The target is a bacterial Dabb family protein.

Target sequence: MFRHCVMFKWADDASDEAKAAVAAGLDELAKMDCVGSFKHGADAGLRDDNYDYVAVADFDSIAAYRTYATDPGHLEMIANVIRPAISSRVAVQYHYDG

Starting nanobody, numbered sequentially along the chain: QVQLQESGGGLVQAGGSLRLSCTTSGFTSKFGRLSWFRQAPGEEREFVGAIIAAVGLTDYADSVKGRFTISRDNAKNTFYLQMNSLKTEDTAVYYCARGRDVDGRDVPDVWGQGTQVTVSS

Predicted starting complex, target first:
Amino acid sequence: MFRHCVMFKWADDASDEAKAAVAAGLDELAKMDCVGSFKHGADAGLRDDNYDYVAVADFDSIAAYRTYATDPGHLEMIANVIRPAISSRVAVQYHYDG
Amino acid sequence: QVQLQESGGGLVQAGGSLRLSCTTSGFTSKFGRLSWFRQAPGEEREFVGAIIAAVGLTDYADSVKGRFTISRDNAKNTFYLQMNSLKTEDTAVYYCARGRDVDGRDVPDVWGQGTQVTVSS
Repeated sequence: MFRHCVMFKWADDASDEAKAAVAAGLDELAKMDCVGSFKHGADAGLRDDNYDYVAVADFDSIAAYRTYATDPGHLEMIANVIRPAISSRVAVQYHYDG
Repeated sequence: QVQLQESGGGLVQAGGSLRLSCTTSGFTSKFGRLSWFRQAPGEEREFVGAIIAAVGLTDYADSVKGRFTISRDNAKNTFYLQMNSLKTEDTAVYYCARGRDVDGRDVPDVWGQGTQVTVSS
């Protein structure tokens, strides 16, 4: 099993509508056949220095992840929806026994 | 390859309504940004509004907010610009375009040929 974890900080000028569009876009990406489990959500607010939002996607293999990562719809969702709404992005990817 | 074609322009009296259509081909991504621009004689093209239909995200220029609405008919690969409460200053050639966000600016990379809208008093 291969897990892709991404965290965002919202841009200072990101509207509530822009943030909602990111969540809706992640729901659409989660429908891709190459994606297994796909969870995302807002930070709970327990620490002031946390990032704002997380997406965690699971794949059966690195090959399935690469299908997701290079998908034209995924790239366009990043360019048109995610990038305008965020100021920072960090990611970790790792294997686990599933 | 993306191709865009506008239709529905014409002459309308002030206070009236008009619906423009943008028929698309090769515009297959649900996350694509469809934009409308307009150009009055002797002026630069002016942003009117945009939609990313899959996520319900819309944006409108202040001059048209509340009067213009962008929508999509997904079954027909057609986008619409509904223009209500038209004013003489809305007279322009209207273009649909495939938008791209570059540093917070909409910088289209594909344009339609345009359709004339004339609003008479």

Every structure and outcome here comes from a computed prediction, and none was measured in a lab.

The first candidate makes the replacements R33V+I52V in the starting nanobody, our initial working design. R33 in CDR1 only brushes target N80, while I52 in CDR2 rests against target N80 and V81. The predicted effect is strongly negative, and the nanobody can no longer be placed with confidence. Shortening both side chains may remove support around N80, but their effects cannot be separated here.

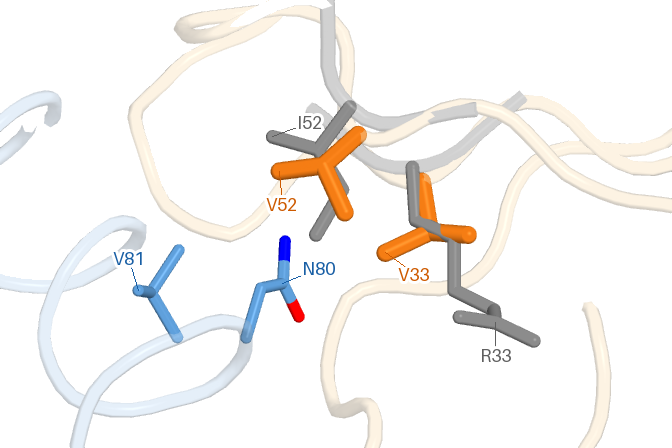
R33V+I52V overlaid on the earlier pose near target N80 and V81, with old side chains in gray, new ones in orange and target residues in blue. In every panel, a dashed line is a polar contact in that particular model; a bond that most other predictions lack is treated as absent in the text.

Next comes F31D+L57R. F31 in CDR1 nestles among the target's helical residues G25, E28, L29, G73, E76 and M77, with a backbone hydrogen bond to N80. L57 in CDR2 lies against target E17 and A21. This pair has a large negative predicted effect, and no reliable binding arrangement emerges. Burying a charged aspartate where a phenyl ring sat is probably costly, though the arginine may contribute.

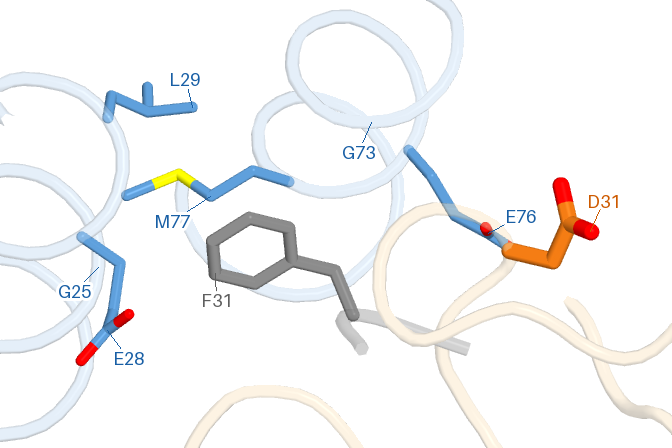
F31D overlaid on the earlier pose among target G25, E28, L29, G73, E76 and M77.

R100W+D101I changes CDR3, where R100 has no lasting contact with the target and D101 leans on target P84. The predicted effect is positive, so this becomes the working design. W100 lies against target L75, E76 and A79, while I101 touches N80 and P84 and makes a backbone hydrogen bond to N80. Binder G32 also gains a backbone hydrogen bond to target E76. Hydrophobic side chains plausibly suit this leucine, alanine and proline surface better than charged ones, although neither replacement can take the credit alone.

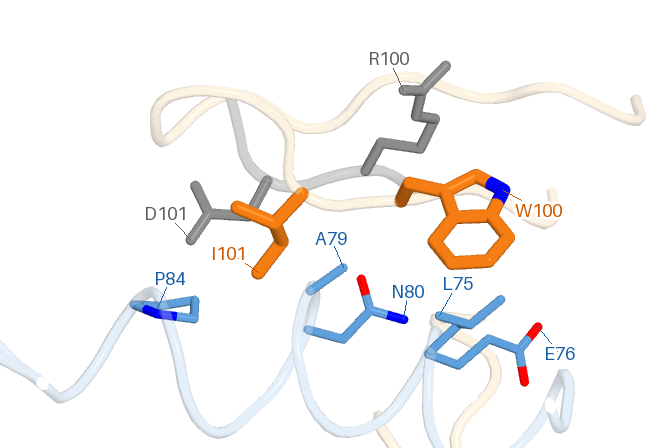
R100W+D101I beside target L75, E76, A79, N80 and P84.

F31V alters only the ring lodged between the target's G25, E28 and L29 on one side and G73, E76 and M77 on the other. Its predicted effect is strongly negative, leaving the nanobody's position uncertain. Valine is also hydrophobic, so the site appears to need the reach or flat shape of phenylalanine as well.

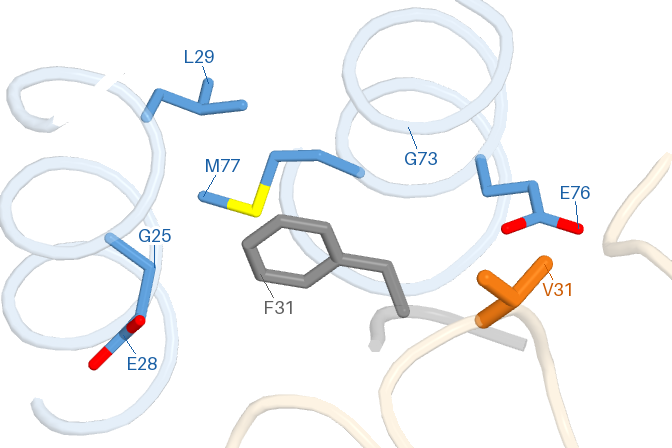
F31V overlaid on the earlier pose, with target G25, E28, L29, G73, E76 and M77.

L57S+W100N puts polar residues in place of the leucine touching target A21 and the tryptophan covering target L75, E76 and A79. The result is a large negative predicted effect. S57 only grazes A21, N100 finds no steady partner, and binder I101 loses its packing against target N80 and P84. Loss of nonpolar surface in both loops is the likely cause.

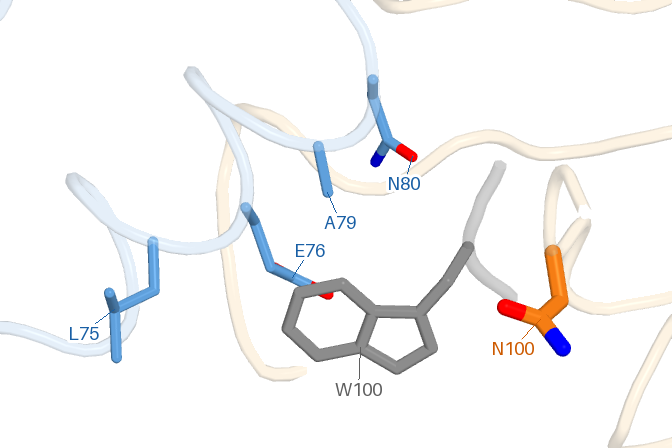
W100N near target L75, E76, A79 and N80.

R33S+W100H replaces the same tryptophan along with the arginine that skims target N80. Here the predicted effect is negative. S33 still skims N80, while H100 trades the tryptophan's packing for a hydrogen bond to target E76, and binder G32 loses its backbone bond to that glutamate. The new bond seems a poor substitute for a broad ring, but losing the arginine could matter too.

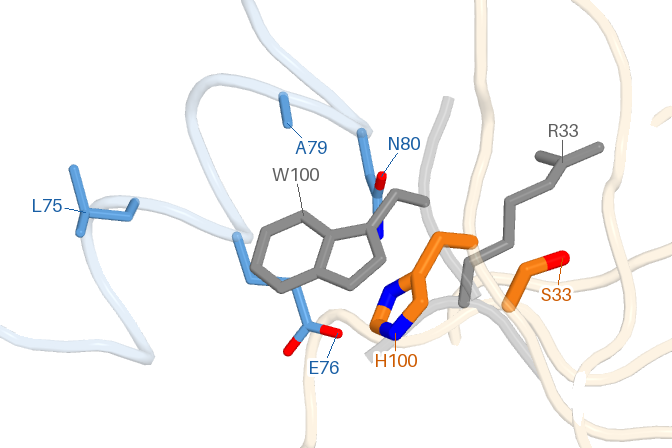
R33S+W100H with target L75, E76, A79 and N80.

I52V+I101Y changes two isoleucines: I52 sits against target N80 and V81, and I101 against target N80 and P84. The predicted effect comes out positive, and both replacements enter the working design. V52 now touches N80 and V81 only lightly, while Y101 keeps the P84 contact and the backbone bond to N80. These lighter contacts do not explain the gain, although relief of crowding around N80 is one possibility.

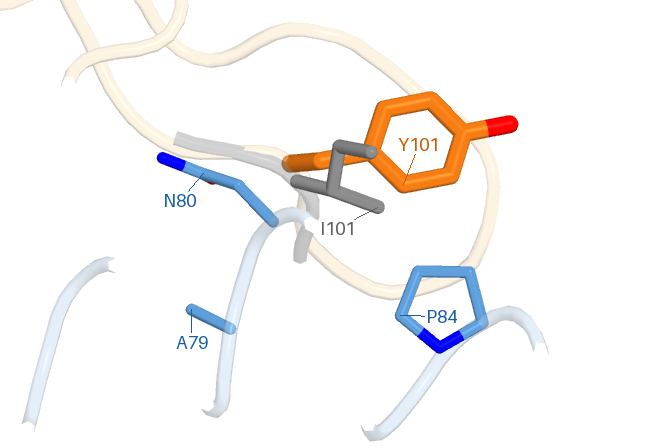
I101Y beside target A79, N80 and P84.

In V52D+W100K, charges replace the valine near target N80 and V81 and the tryptophan on target L75, E76 and A79. The predicted effect is sharply negative, with no dependable placement on the target. Either charge could be expensive to pull out of water onto these partly nonpolar patches.

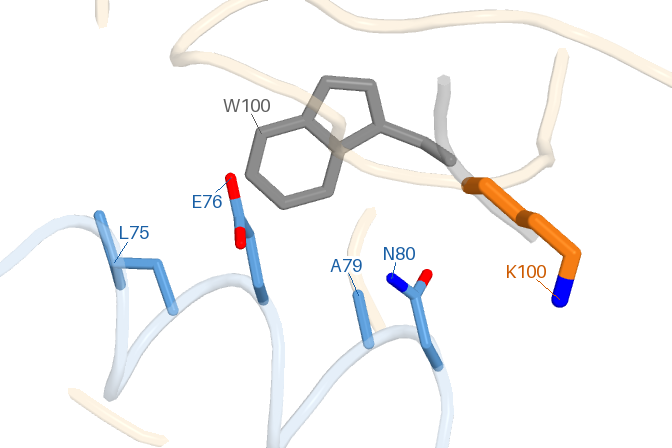
W100K with target L75, E76, A79 and N80.

G32F adds a side chain to the CDR1 glycine whose backbone bonds to target E76. With a positive predicted effect, it joins the working design. F32 itself keeps just that bond, and the gains appear elsewhere: binder S29 meets target P72, F31 adds a backbone bond to target E76, and V52 settles against target N80. Phenylalanine may help by holding the loop in a suitable shape, since it allows far less backbone freedom than glycine.

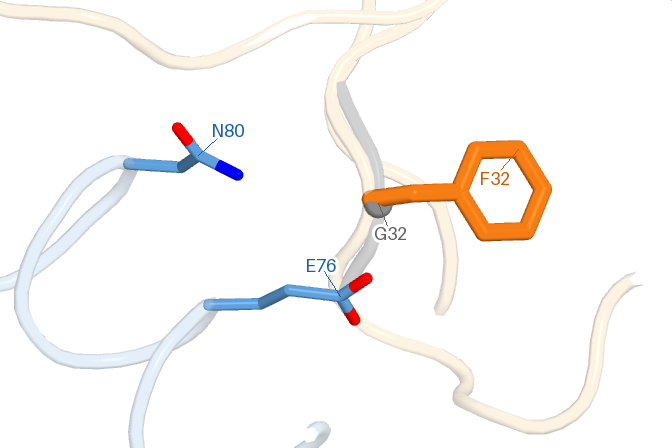
G32F near target E76 and N80.

V52I+G99S enlarges the valine resting on target N80 and V81 and a CDR3 glycine that just reaches N80. The predicted effect is negative by a wide margin. Both positions keep their contacts, but binder V55 in CDR2 comes away from target A24. Extra bulk near N80 might nudge the nanobody out of position, though so small a contact change hardly accounts for the drop.

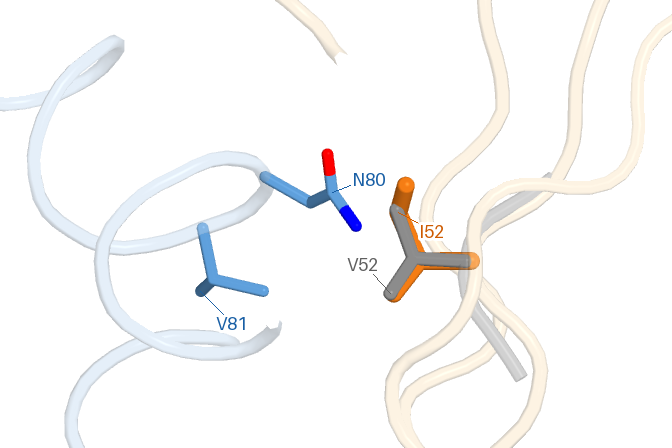
V52I beside target N80 and V81.

Y101I restores isoleucine where the tyrosine touches target P84 and bonds through its backbone to target N80. The predicted effect is about neutral, so the working design keeps Y101. I101 preserves both interactions and adds packing against N80, while binder V52 and W100 lose theirs against target N80 and L75, respectively. Either residue seems to serve, which hints that I52V mattered in the earlier pair, although position 32 has changed since.

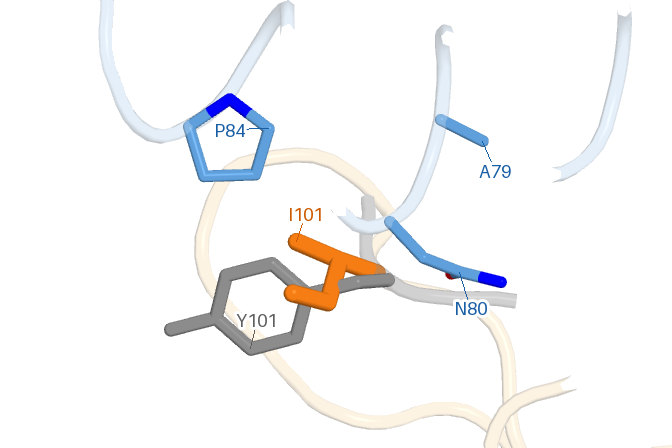
Y101I with target A79, N80 and P84.

F32G+V107E removes the ring from the residue whose backbone bonds to target E76, and adds a charge at a CDR3 position with no regular target contact. Together they have a negative predicted effect. G32 keeps the bond and E107 finds no steady partner, but the contacts that binder S29, F31 and V52 gained with F32 all disappear. That reversal supports a loop-shaping role for F32, without ruling out a cost from E107.

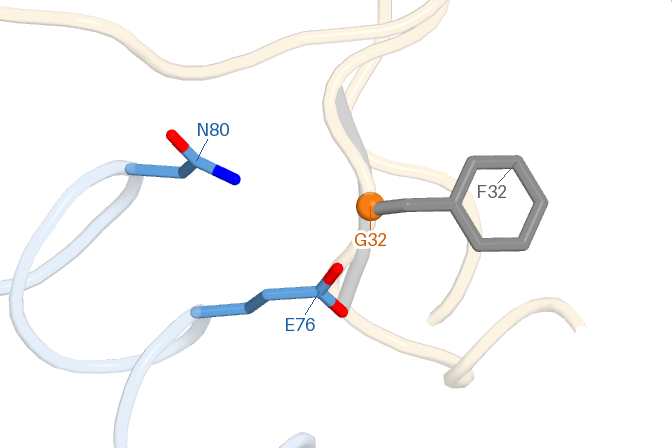
F32G near target E76 and N80.

R33K swaps one basic residue for another where the arginine now rests against target N80. The predicted effect is strongly negative. Lysine makes only glancing contact with N80. Because the charge is unchanged and nothing else is replaced, arginine's length or flat guanidinium group is probably what counts.

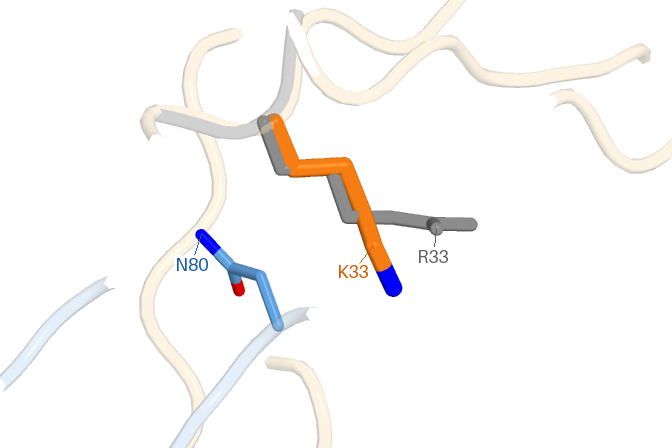
R33K beside target N80.

R33Y+L57I changes that arginine along with the leucine now spanning target E17, A18 and A21. A large negative predicted effect follows, and the complex cannot be modelled with confidence. Given the lysine result, losing the arginine is a reasonable suspect, but isoleucine's different branching could also fit the helix poorly.

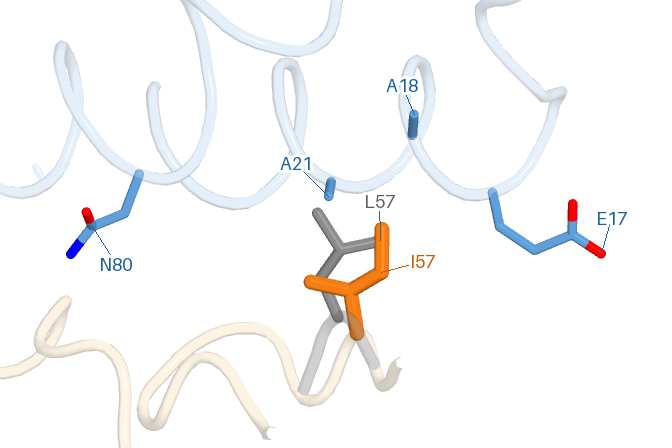
L57I with target E17, A18, A21 and N80.

F31T+R33S puts small hydroxyl-bearing residues in place of the phenylalanine between the target's helices and the arginine on target N80. The predicted effect is heavily negative, and no convincing arrangement is found. This agrees with the single replacements at both positions, as threonine and serine probably cannot fill the vacated space.

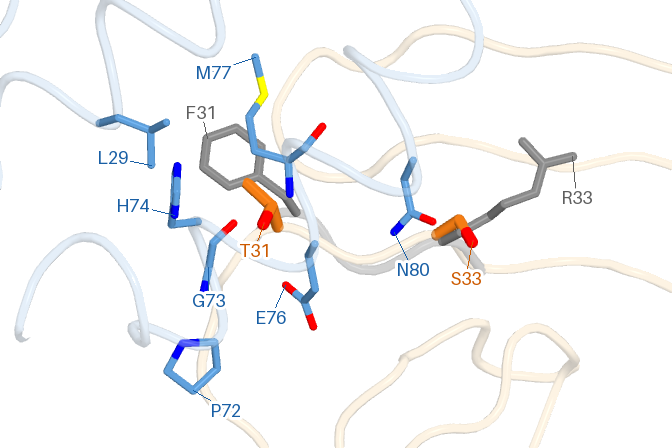
F31T+R33S overlaid on the earlier pose near target L29, G73, E76, M77 and N80.

F32L+R33N alters neighbors that provide a backbone bond to target E76 and packing against target N80. For this candidate the predicted effect is strongly negative, with the placement too uncertain to read contacts from. Asparagine may be too short to stand in for arginine, so whether leucine alone would serve at position 32 remains open.

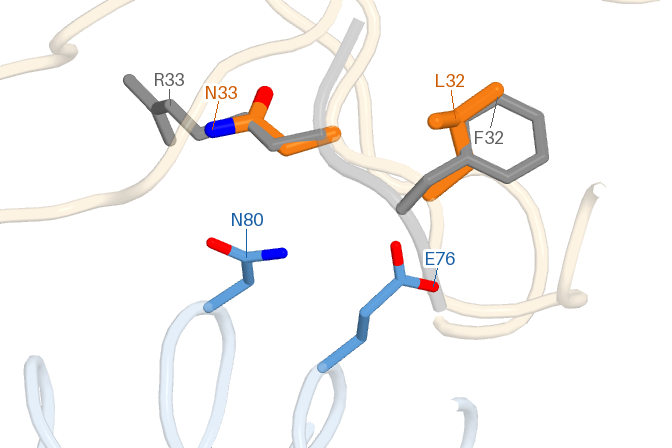
F32L+R33N near target E76 and N80.

S29Q+F32Y lengthens the CDR1 serine that touches target P72 and hydrogen-bonds to E76, and adds a hydroxyl to F32, whose backbone also bonds to E76. The predicted effect is large and negative. Q29 lies against target P72, G73 and E76, but its hydrogen bond moves to the G73 backbone. Y32 keeps its backbone bond, while binder F31 loses contact with G73. Glutamine may be intruding on the space F31 uses, though the tyrosine could share the blame.

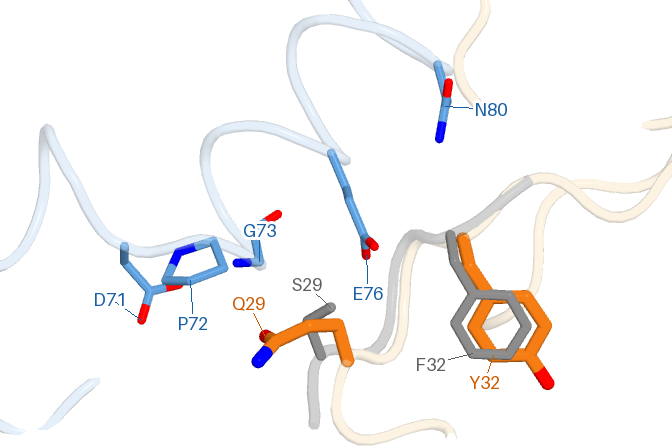
S29Q+F32Y with target D71, P72, G73, E76 and N80.

K30Y replaces the CDR1 lysine that forms a salt bridge with target E28. Its predicted effect is negative. Tyrosine only brushes target G73 and E76, which apparently does not make up for the lost charge pair.

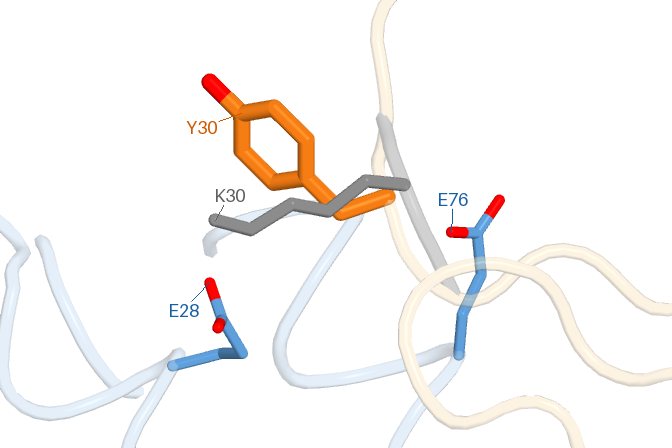
K30Y near target E28 and E76.

The best design overall carries G32F+I52V+R100W+D101Y. Relative to the start, the predicted effect is strongly positive, and the interface is modelled with confidence.

Final sequence: QVQLQESGGGLVQAGGSLRLSCTTSGFTSKFFRLSWFRQAPGEEREFVGAIVAAVGLTDYADSVKGRFTISRDNAKNTFYLQMNSLKTEDTAVYYCARGWYVDGRDVPDVWGQGTQVTVSS

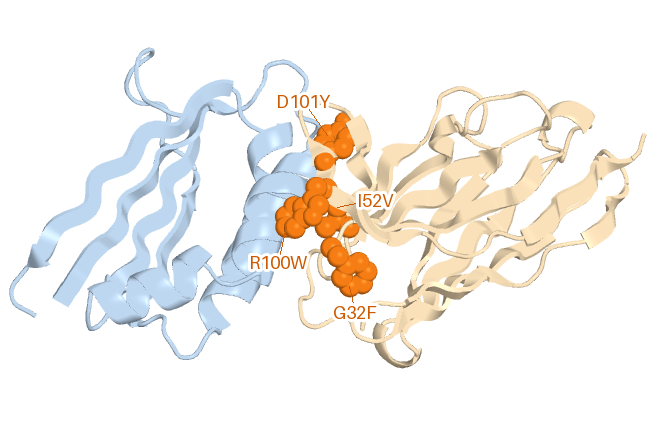
The final complex, with the target in pale blue, the nanobody in pale orange and side chains that differ from the start as orange spheres.

For this target, the predictions favor a binder built around CDR1. F31 fills the space between the target's helices, and R33 rests on target N80, where even lysine falls well short. Around them, the favored residues are a small hydrogen-bonding serine at 29 for target E76, a positive lysine at 30 for target E28, and a phenylalanine at 32 that seems to shape the loop.

In CDR3, the predictions favor a broad aromatic tryptophan at 100 over target L75, E76 and A79, and either tyrosine or isoleucine at 101 against target P84. In CDR2 they favor modest aliphatic side chains: V52 against target N80 and V81, with V55 and L57 along the helix around target A21. Most of the evidence for these two loops comes from paired replacements, and V55 is never varied, so these preferences are less certain.

The changes to avoid, as far as the predictions go, are shrinking F31, replacing R33, giving up the K30 salt bridge, and putting polar or charged residues at 52, 57 or 100. Added bulk at 29, 52 or 99 also deserves caution, since a candidate can keep or even extend its local contacts and still have a strongly negative predicted effect.